# Fitting a nanobody to the helical face of a phage protein

A cysteine sits amid the helices of this binding site, with nonpolar side chains close by and charged ones around them. The target is a bacteriophage protein from Burkholderiaceae, possibly a single domain of it, and the binder is a 121-residue nanobody.

Target sequence: MLPNRLNSRIADVICQTIAEERSAADTTSPAWRERCEVAQVAMFTDSDRRIFLSSIAHRRGEAAANALEQSADALRTQAIFKLARKPS

Starting nanobody: QVQLQESGGGLVQPGGSLRLSCAASGRTLSIYPSSWFRQAPGKEREFVATAFLFDDVAFYADSVQGRFTVSRDNAKNTVYLQMNSLKPEDTAVYYCAIGTSITSDSSSNYWGQGTQVTVSS

Modelled complex:
């Protein structure tokens, strides 16, 4: 079975986006850890995302899980938009 | 193609420790998440831990938080899972996954063969 190339491309863009943000970030900060968590969820698909977010809801409450998912969806949408552009 | 080889599994008593290794070839680990999943008999494969991109940022399933530590050695292209305070419930085949999609059931992941961990008195 071949890898899902669209999901791989989206995740590549997410990784590149986070690497760019890192250059201006305080990587020891809680905000940076939260940003990495957003990226992790944005790269999850299907059941792994649901399980991870359910764990967040259990540990930190439903509001935190919802906010995390919303941020992850925004990042994923940003990555899809970047893929539609043709850099070179 | 990525090829992954897990090692370090075995039989251990409750409360014991074990360190799993996952050596990768064909792709560097440096910018991609590396994850551990596990599958107990009769259960679906479940997320355990991720060593994220940079700076040793890591995320864990609730069931292992505080007991397991994931880490990376990018020079050796290897990812590790240090498992402490092991419980019988941790008994499973542990799989290493590298990929840009980290789903437990995705054909878009590259999976290793797995290593058996058995926690039993």

Every structure and outcome here comes from a computer prediction, not a measurement. Residues are numbered sequentially along each chain, without an antibody numbering scheme.

At the start, F52, V57 and F59 in the binder's CDR2 loop gather around that cysteine, target C36. Binder Y32 hydrogen-bonds to target D12, while CDR3 reaches target S8 and D48. Each trial makes one or more replacements in the incumbent, the best design so far, and is judged against it.

## CDR2 and the cysteine

Trial 1. The variant with F52V and V57E binds about as well as the incumbent. True or false?

Prediction: False; it binds worse. In the incumbent, binder F52 lies against target C36, A39, Q40 and M43, and binder V57 also touches C36. The variant cannot be placed reliably, so its contacts are unknown. Shrinking the ring and bringing a charge to this largely nonpolar patch could each be costly.

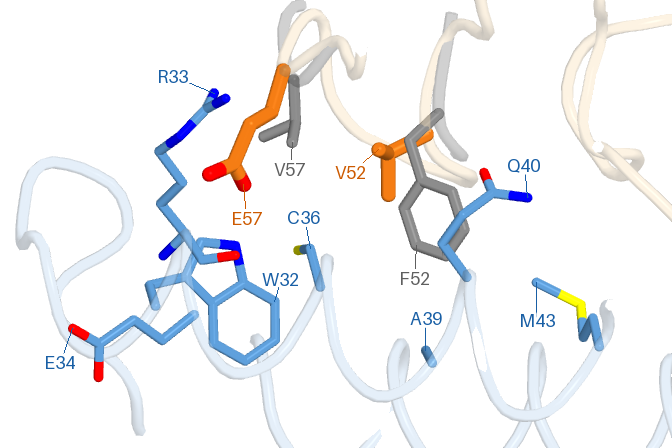
F52V and V57E laid onto the earlier pose, with old side chains gray, new ones orange and target residues, including C36, A39, Q40 and M43, blue. Only one of the repeated predictions is pictured each time, with dashes for its possible hydrogen bonds; the discussion ignores those that don't recur across predictions.

Trial 2. Do P33E, F59M and S101I together favor binding or disfavor it?

Prediction: They disfavor it. Beforehand, binder P33 in CDR1 rests on target C15, binder F59 spreads across target R33, C36, E37, Q40 and F52, and S101 in CDR3 has no steady partner. No dependable pose emerges afterward. Losing the broad ring may hurt, but the replacements cannot be separated.

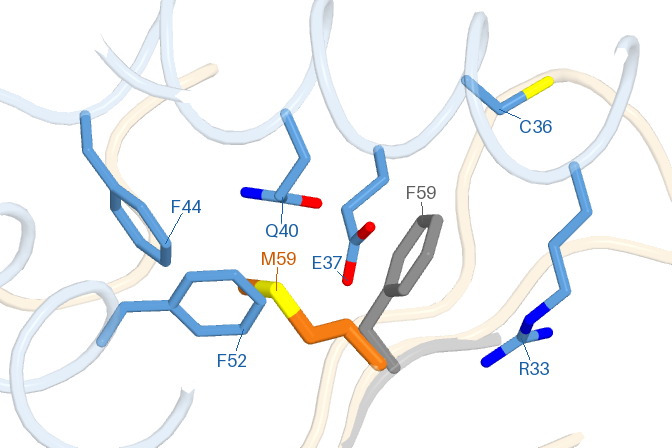
F59M laid onto the earlier pose beside target R33, C36, E37, Q40 and F52.

## The base of CDR3 and the other loops

Trial 3. Suppose R27K and A97R go in. What happens to binding?

Prediction: Binding increases, and this variant becomes the incumbent. Binder position 27 in CDR1 makes no steady contact either way. At the base of CDR3, A97 has no partner, whereas R97 lies against target D48 and forms a salt bridge. The pose shifts, bringing binder framework residue F37 onto target F44 and I51 as binder F47 leaves F44. Charge pairing is the likeliest explanation, though this trial does not isolate it.

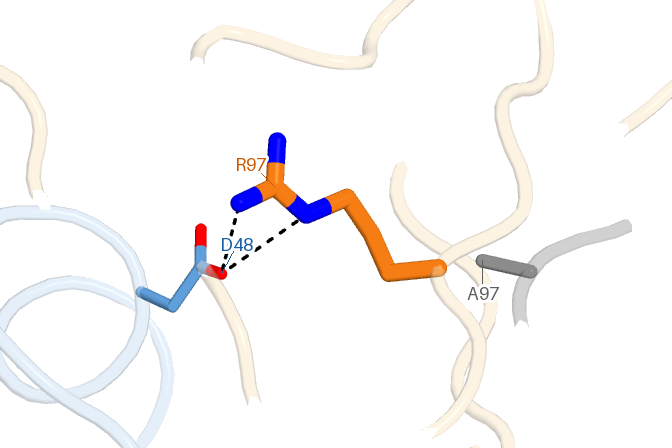
A97R beside target D48.

Trial 4. Good or bad for binding: V57L?

Prediction: Bad. Binder V57 in CDR2 sits against target C36, and the leucine variant has no trustworthy pose. Both side chains are nonpolar, which suggests that the compact, beta-branched shape of valine matters here.

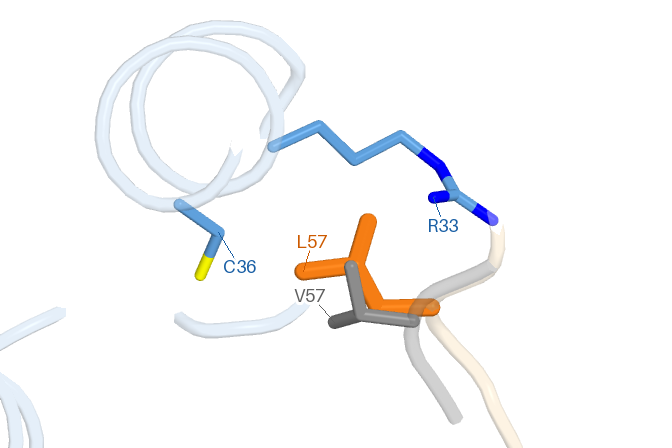
V57L laid onto the earlier pose near target R33 and C36.

Trial 5. Y32N with D56R leaves binding about the same. True or false?

Prediction: False; the variant binds worse. Binder Y32 hydrogen-bonds to target D12 and leans on D12 and C15, while binder D56 only grazes target T27 and R33. The new contacts are uncertain. Asparagine may be too short to stand in for tyrosine, or the new arginine may be repelled by target R33.

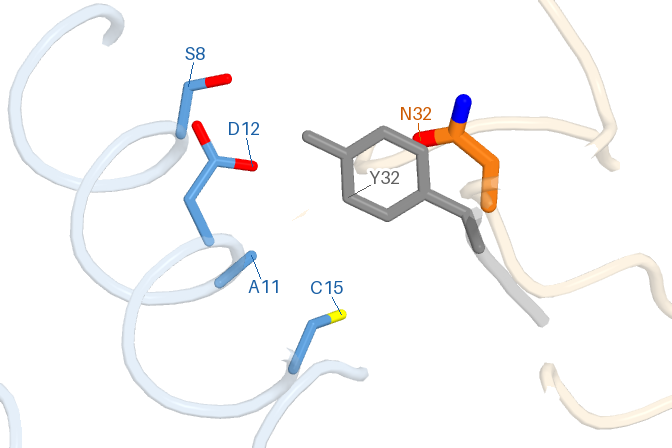
Y32N near target S8, A11, D12 and C15.

## The middle of CDR3

Trial 6. Do S101G, S104N and D105E favor binding or disfavor it?

Prediction: They favor it strongly, and all are carried forward. Binder S101 gives up a hydrogen bond to target D48, and the G101 backbone instead bonds to target R76 and the backbone of target M43. Binder position 104 has no steady contact before or after. Binder D105 sits near the like charge of target D46, whereas E105 has no steady target neighbor. Glycine's flexibility and relief from repulsion are both plausible contributors.

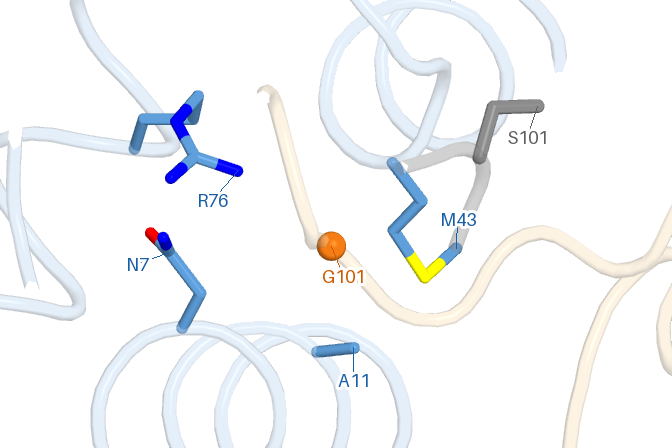
S101G near target N7, A11, M43 and R76, with the old binder laid onto the new pose.

Trial 7. What happens to binding when T100D is introduced?

Prediction: Binding increases, and D100 joins the incumbent. Binder T100 only brushes target N7, A11 and M43, and D100 is similarly loose against target N7, S8 and A11. Elsewhere, binder framework residue W111 settles onto target D48, and binder Y32 leaves target A11. The contacts at position 100 do not explain the gain.

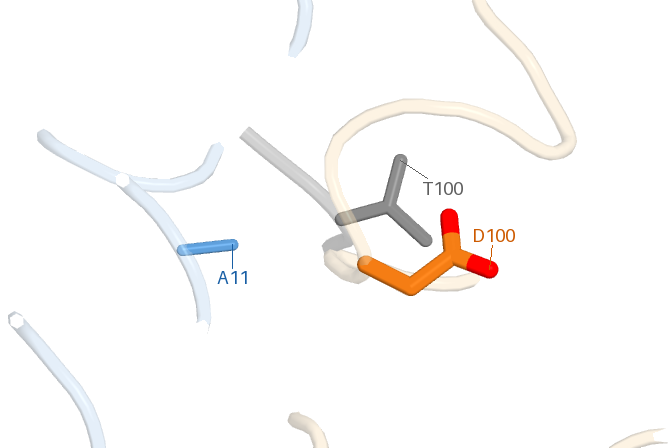
T100D beside target A11.

## The aromatic patch and the charged contacts

Trial 8. Good or bad for binding: F52Y with V57S?

Prediction: Very bad. Binder F52 nestles among target I18, C36, A39 and Q40. Tyrosine keeps C36 and Q40 and hydrogen-bonds to target E37, but loses I18 and A39. Binder position 57 moves from target C36 to R33, and binder F54 and F59 also lose C36. A new hydrogen bond apparently cannot pay for a disturbed nonpolar cluster, though either replacement could be responsible.

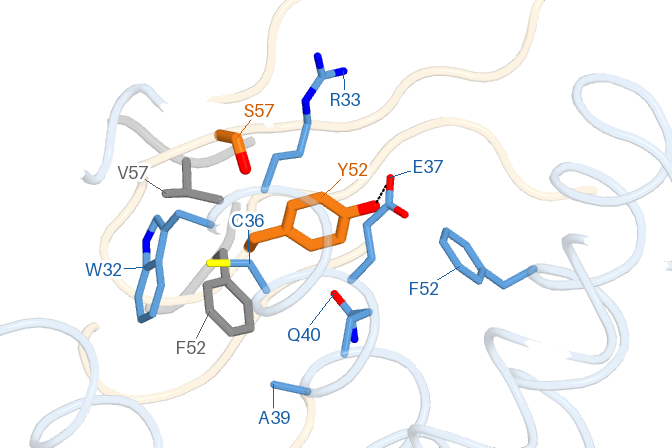
F52Y and V57S among target R33, C36, E37, A39 and Q40.

Trial 9. The R97K variant and the incumbent bind about equally. True or false?

Prediction: False; the variant binds far worse. Lysine keeps both the packing and the salt bridge with target D48. However, binder W111 loses D48 and binder F59 loses target Q40, even as binder P33 and F52 gain contacts. Positive charge alone seems insufficient. Arginine's flat guanidinium group, which can hydrogen-bond to both carboxylate oxygens, may hold a better geometry.

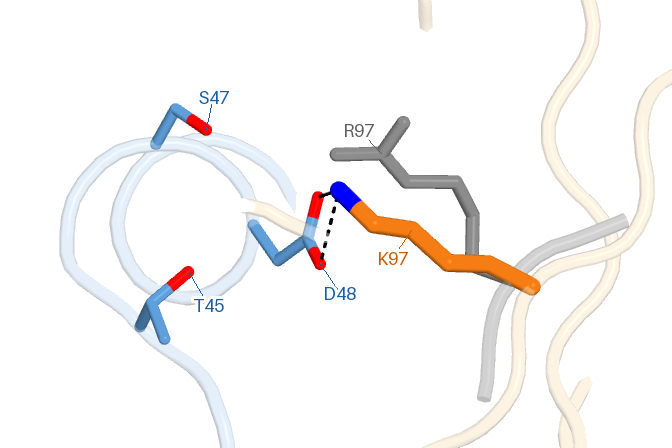
R97K near target T45, S47 and D48.

Trial 10. Do Y32H and A58L favor binding or disfavor it?

Prediction: They disfavor it strongly. Binder Y32 bonds to target D12 and rests on C15, whereas histidine merely skims target D12 and M43. Binder position 58 keeps its backbone hydrogen bond to target R33. Binder F52 also loses target I18, and binder W111 loses target D48. Histidine's shorter reach is a reasonable suspect, but leucine may contribute.

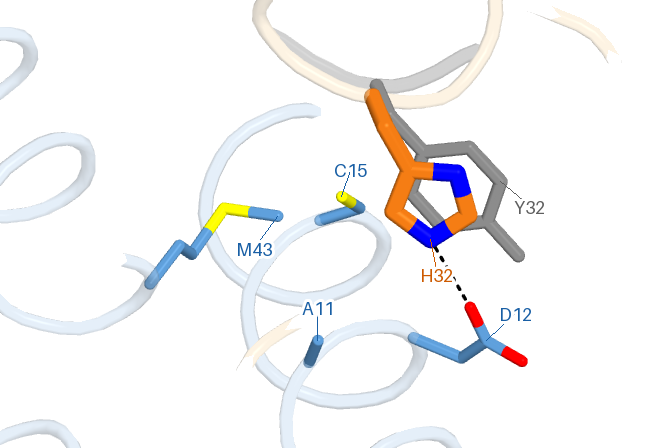
Y32H near target A11, D12, C15 and M43.

Trial 11. Suppose A58G is introduced alone. What happens to binding?

Prediction: Binding decreases. The backbone hydrogen bond from this CDR2 position to target R33 survives, so direct contacts do not explain the drop, although binder W111 again loses target D48. Glycine may loosen the stretch that carries binder V57 and F59.

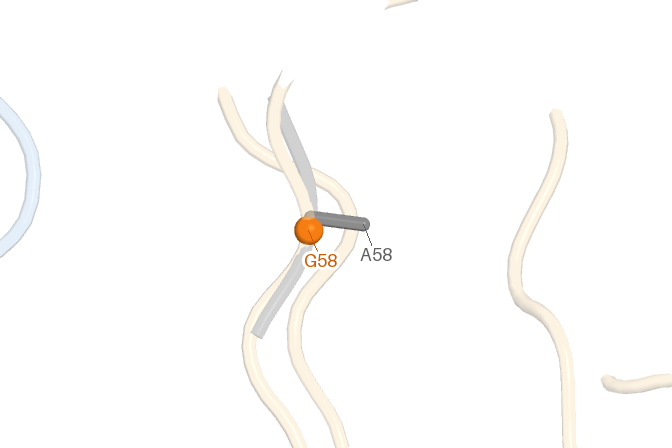
A58G, with no target residue close enough to be drawn.

Trial 12. Good or bad for binding: S35I, F54M and D56Q?

Prediction: Bad. In CDR1, S35 hardly reaches the target, while isoleucine presses against target F44 and D48. In CDR2, however, F54 covers target I18, A19, R22, W32 and C36, and methionine retains only R22. Binder D56 has a salt bridge to target R22 that neutral glutamine cannot make. The CDR2 losses may outweigh the added packing, although isoleucine could itself be disruptive.

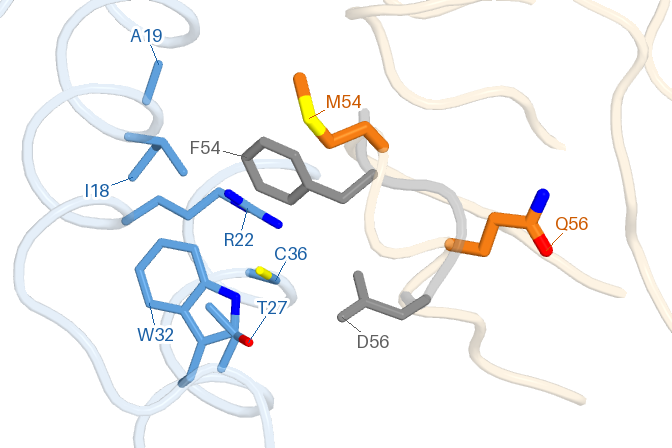
F54M and D56Q near target I18, A19, R22, W32 and C36.

## Across the binding face

Trial 13. A variant with F52Y, F59L and R97F binds about as well as the incumbent. True or false?

Prediction: False; it binds far worse. Binder F52 and F59 both lie on target C36 and Q40, and binder R97 pairs with target D48. The variant has no reliable placement to compare. Phenylalanine cannot form a salt bridge, and the altered CDR2 side chains may also fit poorly.

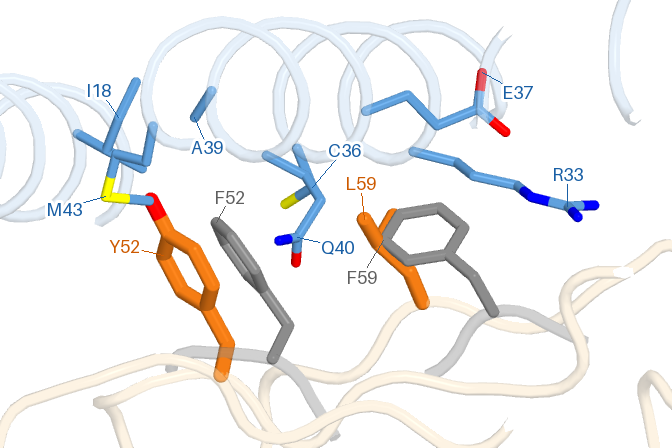
F52Y and F59L among target I18, R33, C36, E37, A39 and Q40.

Trial 14. Do R97A and E105D, both returns to the starting residues, favor binding or disfavor it?

Prediction: They disfavor it strongly. Binder A97 scarcely reaches target D48, the salt bridge disappears, and binder W111 loses D48 too. Binder E105, which rests on target T45 in this incumbent, becomes an aspartate that only grazes target N4. The result fits an important role for R97, with the share due to E105D unresolved.

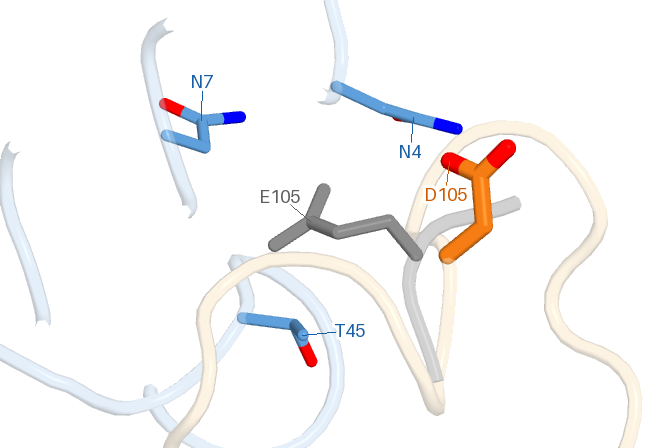
E105D near target N4, N7 and T45.

Trial 15. What happens to binding with Y32W, T50R and F59Y?

Prediction: Binding decreases sharply. In the incumbent, binder Y32 hydrogen-bonds to target D12, binder T50 bonds to and lies against target Q40, and binder F59 spans target R33, C36, E37 and Q40. Where the variant sits is unclear. Each replacement is bulkier, so crowding is a possible cause, as is the loss of hydroxyl groups at binder positions 32 and 50.

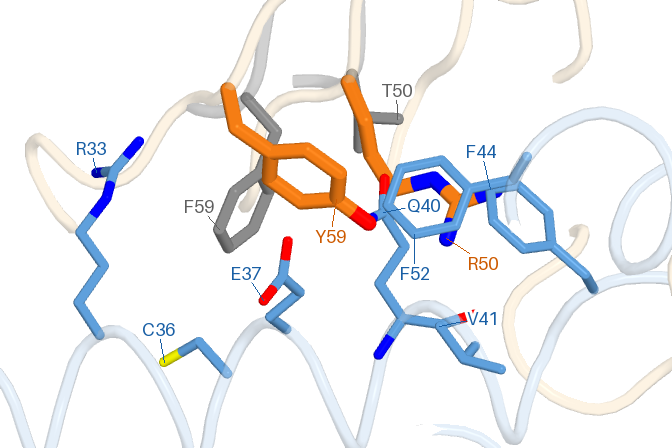
F59Y and T50R laid onto the earlier pose near target R33, C36, E37, Q40 and F44.

Trial 16. Good or bad for binding: F52Y with D100M?

Prediction: Very bad. Binder F52 fits against target I18, C36, A39 and Q40, while binder D100 lightly touches target N7, S8 and A11. The variant yields no convincing pose. Every variant containing F52Y fares far worse, hinting that its hydroxyl is unwelcome, but that replacement is never tested alone.

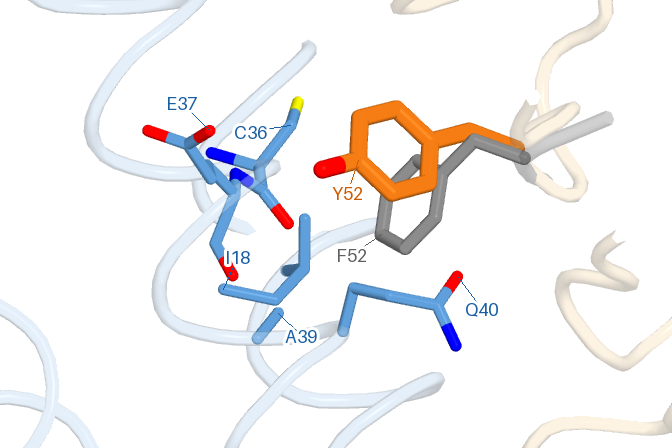
F52Y among target I18, C36, E37, A39 and Q40.

## The whole interface

The best design is the incumbent from trial 7, which is predicted to bind far better than the start. It carries R27K, A97R, T100D, S101G, S104N and D105E.

Final nanobody: QVQLQESGGGLVQPGGSLRLSCAASGKTLSIYPSSWFRQAPGKEREFVATAFLFDDVAFYADSVQGRFTVSRDNAKNTVYLQMNSLKPEDTAVYYCRIGDGITNESSSNYWGQGTQVTVSS

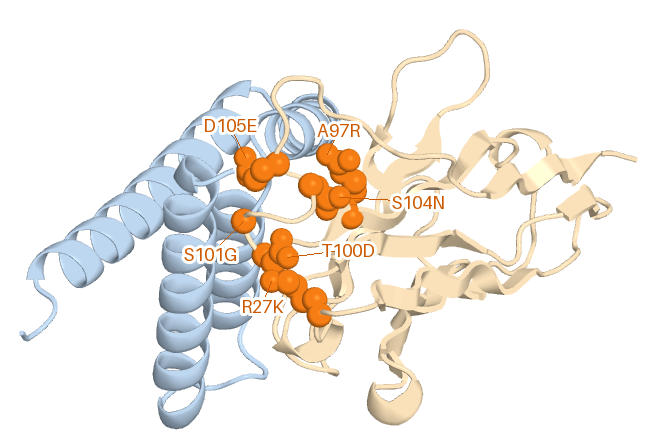
The final complex, with the target pale blue, the binder pale orange and the side chains that differ from the start as orange spheres.

What does this target want from a binder?

The predictions favor a nonpolar CDR2 cluster around target C36, with phenylalanines at binder positions 52, 54 and 59, a compact valine at 57 and alanine at 58. Around it, the favored design pairs binder Y32 with target D12 and binder T50 with target Q40 through hydrogen bonds, and sets acidic binder D56 and D62 against target R22 and R59. Of these binder positions, only 57 and 58 are tested singly, and 62 is never varied.

In CDR3, the predictions favor arginine at 97 facing target D48, which binder framework residues F37 and W111 also touch. They prefer aspartate to threonine at binder position 100, and favor G101, N104 and E105 as a group. They argue against making the CDR2 cluster smaller or more polar, and against assuming that a similar side chain will do: R97K, V57L and A58G each weaken predicted binding on their own.